# A minibinder at the strand edge of an acyl-CoA thioesterase

A phenylalanine projects from a helix beside an accessible β-strand edge on the target, an acyl-CoA thioesterase from a Paracoccaceae bacterium. The binder is a 76-residue miniprotein. Nothing here is measured in a laboratory: structures and outcomes alike are computed.

Target sequence: MSWRTQRRAEFQHCDAHGIVFFPRYLEMVDTVIEQYFRDHVGYDFHKMHVEDHRGVPTALLNIEFHAPSYLEDLLDFDLSVERAGKASVTIRIVISSGDETRVSLTTTRVQADMTSRRSTPWHDHVREKLNAT

Starting binder: MKRVLRIVKSVLKLIGDDDIDLVEEKDDNRMVFETKDKKIIVAIYFKKDDKRRLIIEVFNKDGNLVMRMRLKFRRQ

Backbone model:
Amino acid sequence: MSWRTQRRAEFQHCDAHGIVFFPRYLEMVDTVIEQYFRDHVGYDFHKMHVEDHRGVPTALLNIEFHAPSYLEDLLDFDLSVERAGKASVTIRIVISSGDETRVSLTTTRVQADMTSRRSTPWHDHVREKLNAT
Amino acid sequence: MKRVLRIVKSVLKLIGDDDIDLVEEKDDNRMVFETKDKKIIVAIYFKKDDKRRLIIEVFNKDGNLVMRMRLKFRRQ
Repeated sequence: MSWRTQRRAEFQHCDAHGIVFFPRYLEMVDTVIEQYFRDHVGYDFHKMHVEDHRGVPTALLNIEFHAPSYLEDLLDFDLSVERAGKASVTIRIVISSGDETRVSLTTTRVQADMTSRRSTPWHDHVREKLNAT
Repeated sequence: MKRVLRIVKSVLKLIGDDDIDLVEEKDDNRMVFETKDKKIIVAIYFKKDDKRRLIIEVFNKDGNLVMRMRLKFRRQ
């Protein structure tokens, strides 16, 4: 049901004490969502942005930082879809290492036409995949 | 507030393109930022006594809310 991937906390993500600096989680989340669209949904960002002239801007983010992550930690990203509307998706991600939850979040993304700057419906096959997650 | 300012700038850099300037600081709990192209961005804390919670709201040039983030940091 959920989709999972793993990323390592690298030196570039950390402050001088070897602790992941919180904006780096936001960058990692953006990458994980991009990977999800490419690898699970089948709607990679080249098709979306370059060919279809669309994007998936963030409308809402609720994020909670539960515990620090450290340099070299293996971070498990567990991604699920809470709901998919005609032109939006609300994604939940839980980031953990071992059995410890480090960060939890929900984010709402909107499929947007880059030309008009308005929301536009997902392609049917995309929405079907979003609903199956 | 120097730490909060770094946080907001880091987040806004991920959202926006370019330099933002602090335009107005109402108090320890509210800051207003504006981009060079005159977009208006507002950063708002939840409460004076709960600095673990941060709200960031981004508005376009027409005054419409474009994005809201709510961040909750762990307790010390």

That phenylalanine is target Phe22. The binder's first helix lies against it and nearby target Pro23, Leu26 and Glu27. The binder's fifth strand pairs with the target strand from Ala59 to Phe65 through backbone hydrogen bonds.

Each design is compared with the parent sequence, the best one so far. Substitutions are always in the binder, and residues belong to the binder unless identified as the target's.

## The paired strand and its neighbors

We begin with Ile7Arg + Lys72Phe + Arg74Gln. Helix residue Ile7 touches target Phe22, strand residue Lys72 forms a salt bridge with target Glu64, and loop residue Arg74 contacts target Phe65, His66 and Pro68. It would seem that predicted affinity stays about where it was, so the parent remains. The binder shifts, and Phe72 meets target Phe65, His66 and Ala67. New contacts may offset the lost ones.

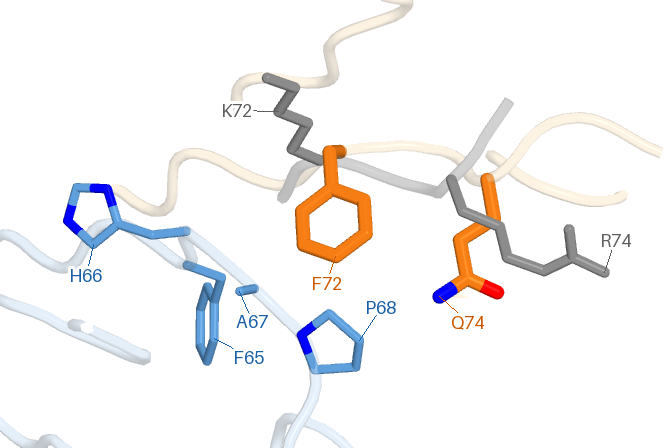
Lys72Phe and Arg74Gln near target Phe65, His66 and Pro68, with the old binder overlaid on the new pose (old side chains gray, new orange, target blue). Each close-up shows one of several predicted models, with close polar atoms joined by dashes; a bond that most other predictions lack is treated as absent in the text.

Met69Asn + Arg70Met + Phe73Val changes three strand residues. Met69 rests on target Leu61, Arg70 hydrogen-bonds to target Asn62, and Phe73 contacts target Phe22 and Phe65. The design is predicted to lower affinity sharply, and the model cannot place it reliably. Lost hydrophobic cover is a likely cause, though the substitutions cannot be separated.

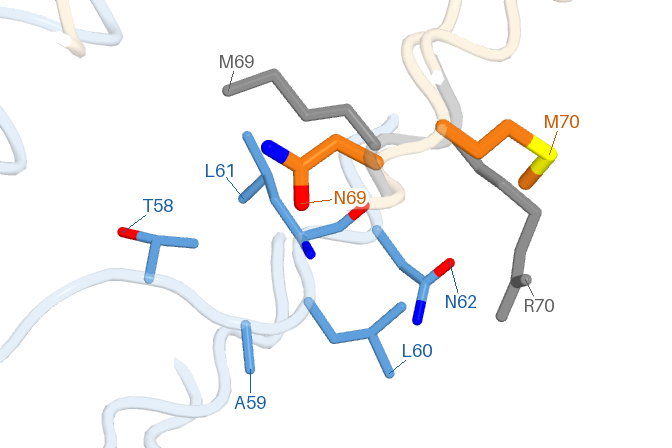
Arg70Met and Met69Asn near target Leu61 and Asn62, overlaid on the parent's pose.

In Val11Leu + Lys72Val, helix residue Val11 starts against target Phe22, and Lys72 against target Glu64. The modeled complex suggests essentially unchanged binding, and the parent stays. Leu11 also reaches target Pro23, while Val72 keeps the backbone bonds. Lys51 takes over the salt bridge, which may make Lys72's charge dispensable.

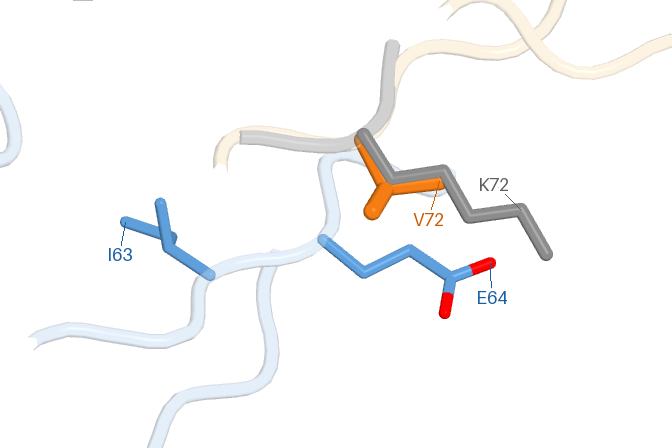
Lys72Val beside target Ile63 and Glu64.

Ile40Thr + Leu71Ala pairs a third-strand residue lacking steady target contact with Leu71, which touches target Phe22, Ile63 and Phe65. This design performs better in the prediction and becomes the parent sequence. Ala71 only grazes the target strand, but Arg3 gains target Phe21 and Ile7 gains target Pro23. A smaller side chain may let the helix settle differently, although Thr40 could contribute.

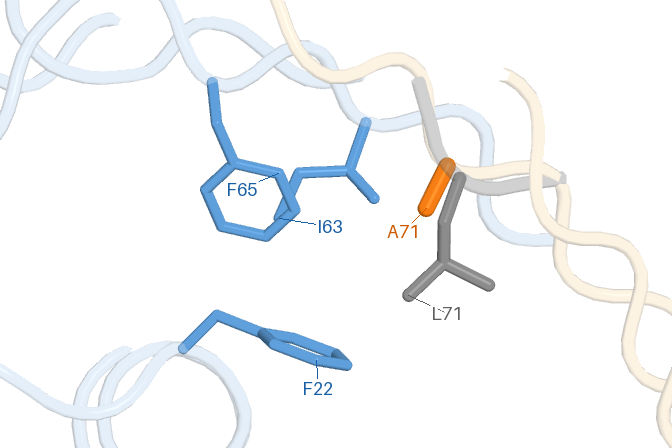
Leu71Ala facing target Phe22, Ile63 and Phe65.

Ala71Leu + Phe73Tyr alters that lightly touching alanine and the ring lying between target Phe22 and Phe65. Predicted binding is much worse. Leu71 regains its contacts, but Tyr73 loses target Phe22. The size of the drop suggests that, beyond restoring leucine, adding a hydroxyl to this nonpolar spot is costly.

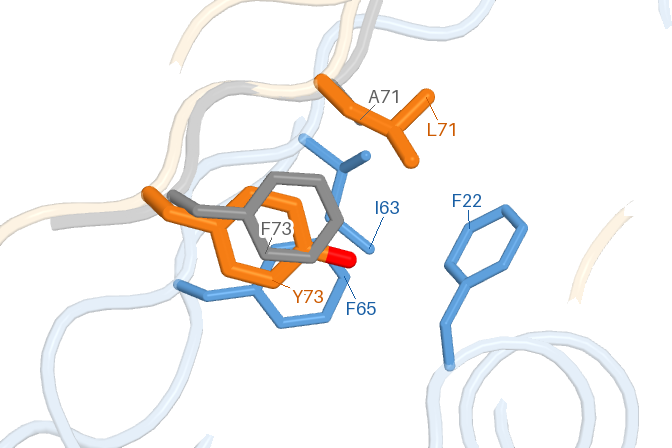
Ala71Leu and Phe73Tyr near target Phe22, Ile63 and Phe65.

## Around target Thr58 and Leu61

Next comes Arg6Ala + Met67Thr + Arg70Asn. Helix residue Arg6 touches target Phe21 near the like-charged target Arg24, strand residue Met67 covers target Thr58 and Ala59, and Arg70 bonds to target Asn62. The computed effect on binding is unfavorable. Asn70 preserves the hydrogen bonds, and Thr67 bonds to the backbone of target Thr58 but loses target Ala59. Leu14 also loses its bonds to target Thr58. These losses may outweigh any relief of charge repulsion.

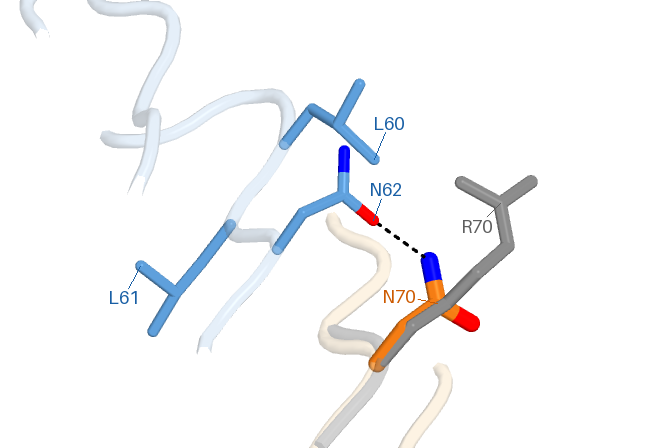
Arg70Asn beside target Leu60, Leu61 and Asn62.

With Ile15Asn + Met69Tyr, we replace a helix residue that brushes target Pro57 and Thr58, and a methionine touching target Leu26 and Leu61. Affinity appears to fall steeply in the model, leaving no dependable placement. Tyrosine may be too bulky here, and asparagine may disturb the binder's own packing.

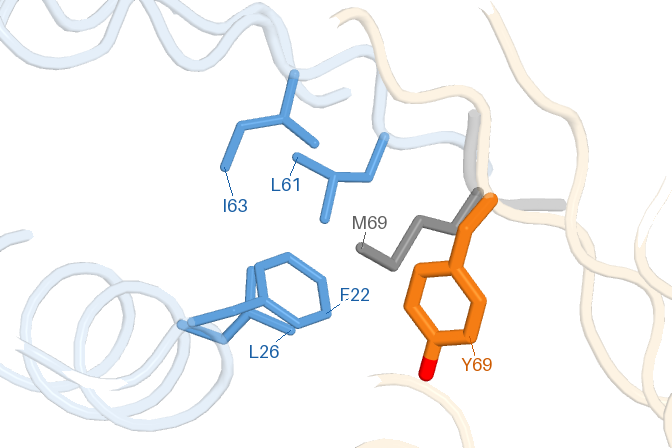
Met69Tyr near target Phe22, Leu26, Leu61 and Ile63.

Met67Lys + Lys72Leu changes the residues against target Thr58 and Ala59, and against target Glu64, respectively. This design is predicted to reduce affinity. Leu72 keeps its predecessor's contacts, whereas Lys67 retains only a hydrogen bond to the backbone of target Thr58. Since earlier designs tolerate hydrophobic residues at 72, lost methionine packing is the likelier cause.

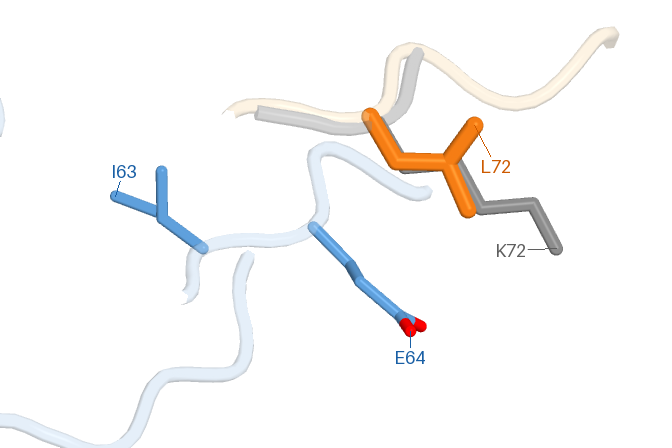
Lys72Leu beside target Ile63 and Glu64.

Leu14Thr + Met67Leu acts on two neighbors of target Thr58: Leu14 bonds to it through the helix backbone, and Met67 lies against it. The modeled complex suggests far looser binding. Thr14 only skims the target, while Leu67 keeps its packing and adds target Leu60. Polarity at 14 or branching at 67 could be responsible.

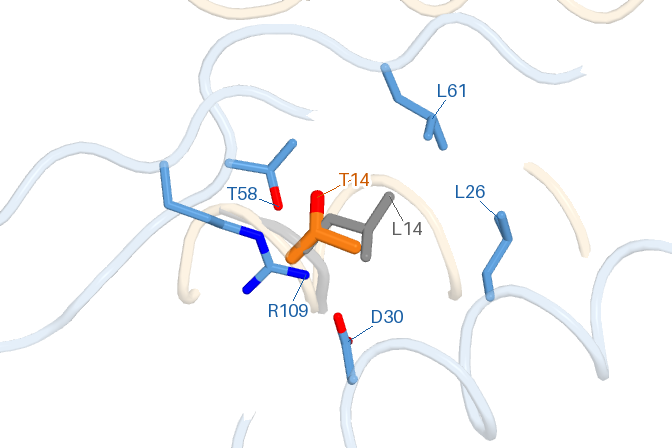
Leu14Thr near target Leu26, Asp30 and Thr58.

Met69Asp + Phe73Leu replaces the side chains covering target Leu26 and Leu61, and target Phe22 and Phe65. It performs far worse than the parent in the prediction, with no trustworthy pose. Burying a carboxylate among leucines is probably expensive, and losing the aromatic ring may add to the cost.

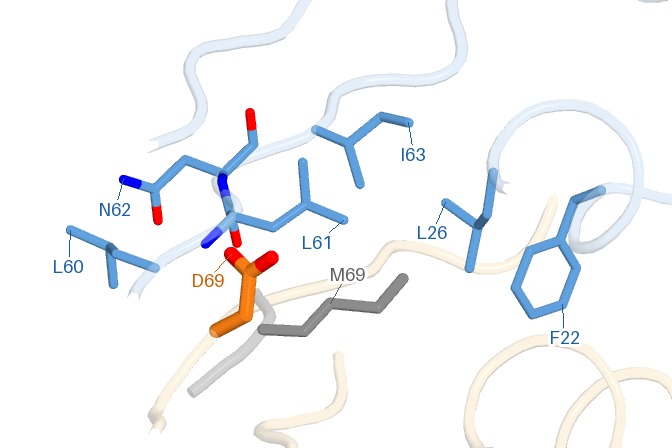
Met69Asp near target Leu26, Leu61 and Ile63, overlaid on the parent's pose.

## The helix face and the adjoining strand

In Leu14Val + Arg68Leu, the outgoing residues make backbone bonds, Leu14 with target Thr58 and Arg68 with target Ala59 and Leu61. Predicted binding improves, and both substitutions carry forward. Val14 now contacts target Leu26 and Glu27, while Leu68 keeps the strand pairing and adds packing against target Leu60. Both plausibly improve the nonpolar fit. Valine resembles threonine in shape, hinting that polarity matters at 14.

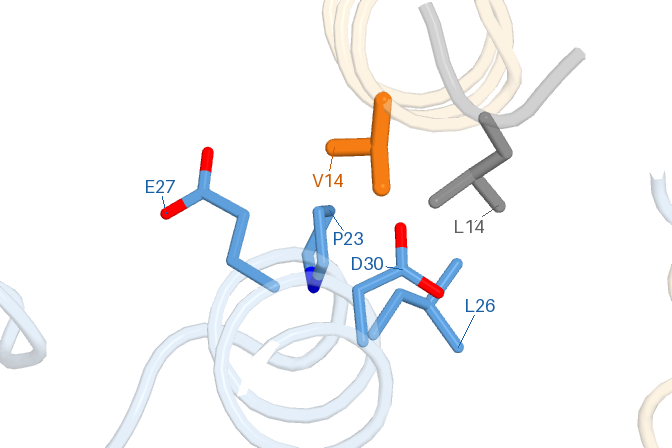
Leu14Val near target Pro23, Leu26 and Glu27, with the old binder overlaid on the new pose.

Ser10Gly + Val11Ile + Gly16Leu follows. Ser10 touches target Phe21 and Pro23, Val11 touches target Phe22, Pro23 and Leu26, and loop residue Gly16 has no lasting contact. The computed effect is favorable, making this the parent sequence. Gly10 makes little contact, Ile11 keeps target Pro23 and Leu26, and Leu16 stays off the interface. The contacts do not explain the gain.

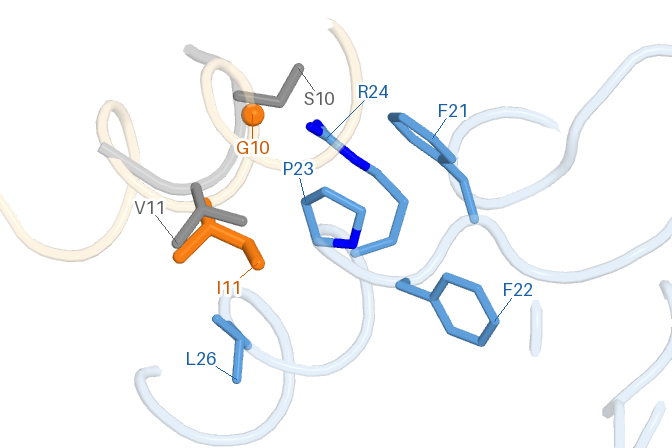
Val11Ile and Ser10Gly near target Phe22, Pro23 and Leu26.

Val66Ile + Leu68Phe enlarges two strand residues: Val66 grazes target Thr58 and Ala59, and Leu68 lies on target Leu60. It would seem that predicted affinity drops greatly. The contacts are unchanged and offer no explanation, though the added bulk may fit poorly.

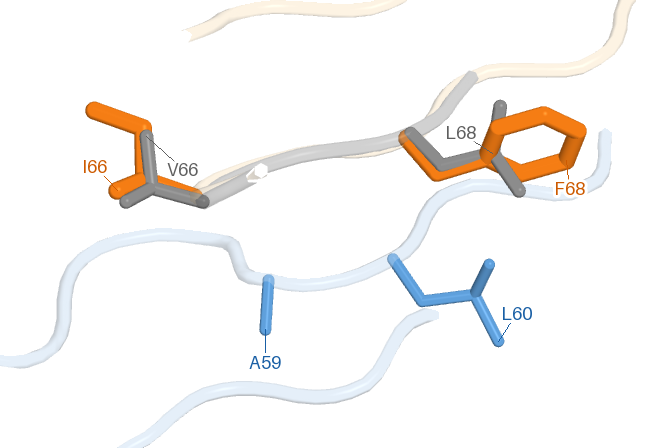
Leu68Phe and Val66Ile beside target Ala59 and Leu60.

## The hydrophobic surface between helix and strand

In Phe73Ile + Arg74Gln, Phe73 starts against target Phe22 and Phe65. Arg74 has a salt bridge to target Glu64, a backbone bond to target Phe65 and contact with target His66. The design is predicted to weaken affinity severely. Ile73 reaches only target Phe22, and Gln74 merely touches target Phe65. Gln74 is tolerated in an earlier design, so the missing ring is the stronger suspect.

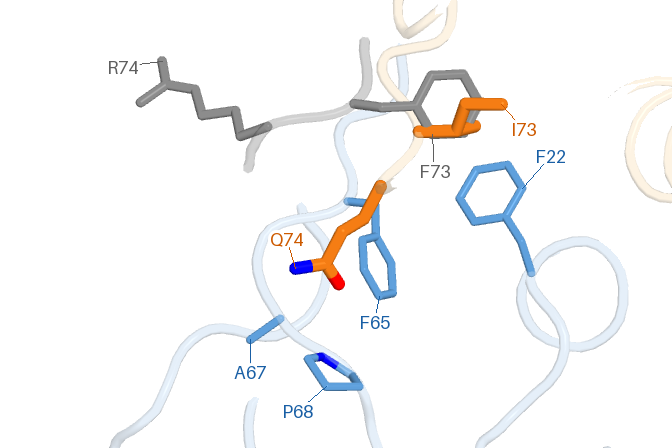
Arg74Gln and Phe73Ile near target Phe22 and Phe65, with the old binder overlaid on the new pose.

Ile15Thr + Phe73Ile changes the same ring along with Ile15, which now brushes target Leu26. Modeled binding is far weaker, and the binder cannot be positioned with confidence. Every design replacing Phe73 fares badly, suggesting that its flat ring suits the two target phenylalanines, although it is never changed alone.

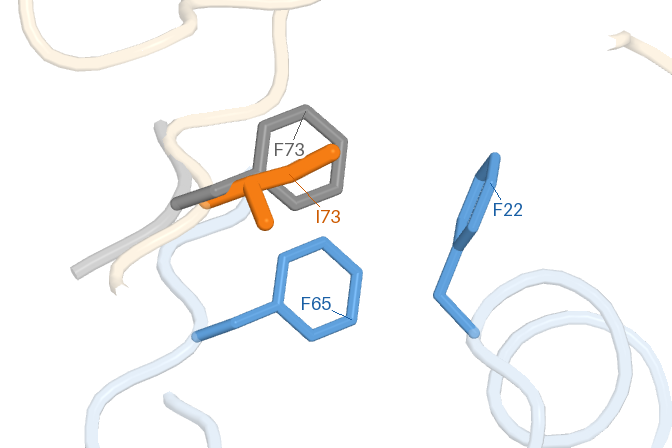
Phe73Ile near target Phe22 and Phe65.

Ile15Val + Met69Ile alters that marginal helix contact and the methionine on target Leu61. This design performs better in the prediction and replaces the parent. Val15 has no steady target contact, and Ile69 still covers target Leu61. Unlike asparagine, aspartate or tyrosine, isoleucine is both compact and nonpolar, and its β-branching suits a strand. That may explain the gain, though Val15 could share in it.

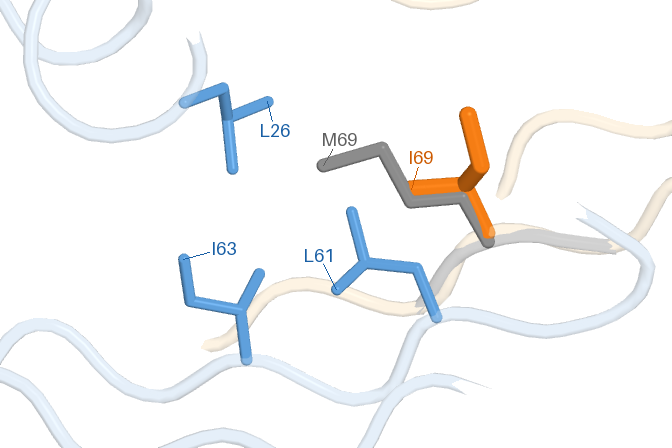
Met69Ile near target Leu26, Leu61 and Ile63.

## The whole interface

The best design carries Ser10Gly + Val11Ile + Leu14Val + Ile15Val + Gly16Leu + Ile40Thr + Arg68Leu + Met69Ile + Leu71Ala. Its predicted binding is far better than the starting binder's, with a confidently modeled interface.

Final binder: MKRVLRIVKGILKVVLDDDIDLVEEKDDNRMVFETKDKKTIVAIYFKKDDKRRLIIEVFNKDGNLVMLIRAKFRRQ

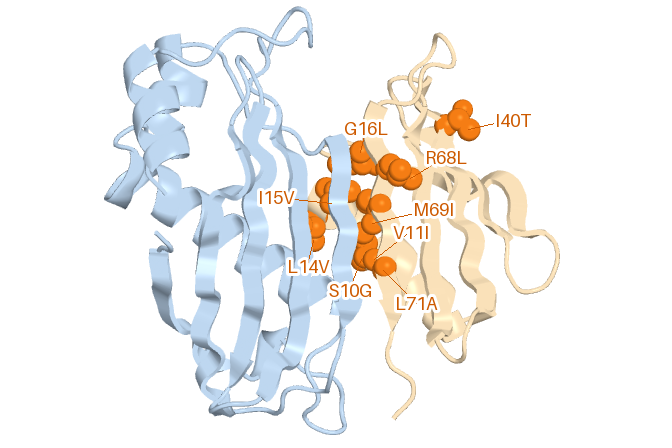
The final complex, with the target pale blue, the binder pale orange and side chains that differ from the start as orange spheres.

The predictions favor a binder strand paired through positions 68, 70, 72 and 74 with the target backbone from Ala59 to Phe65. Along it, they favor Phe73 against target Phe22 and Phe65, Ile69 on target Leu61, Leu68 on target Leu60, Met67 at target Thr58, and a small residue at 71. Arg70 supplies a hydrogen bond to target Asn62, while position 72 appears more permissive. On the helix, aliphatic residues at 7, 11 and 14 cover target Phe21, Phe22, Pro23, Leu26 and Glu27.

The predictions argue against replacing Phe73 or Met67, against polar residues at 14, 15 or 69, and against aromatic bulk at 68 or 69. Because every design combines substitutions, each of these preferences remains an inference.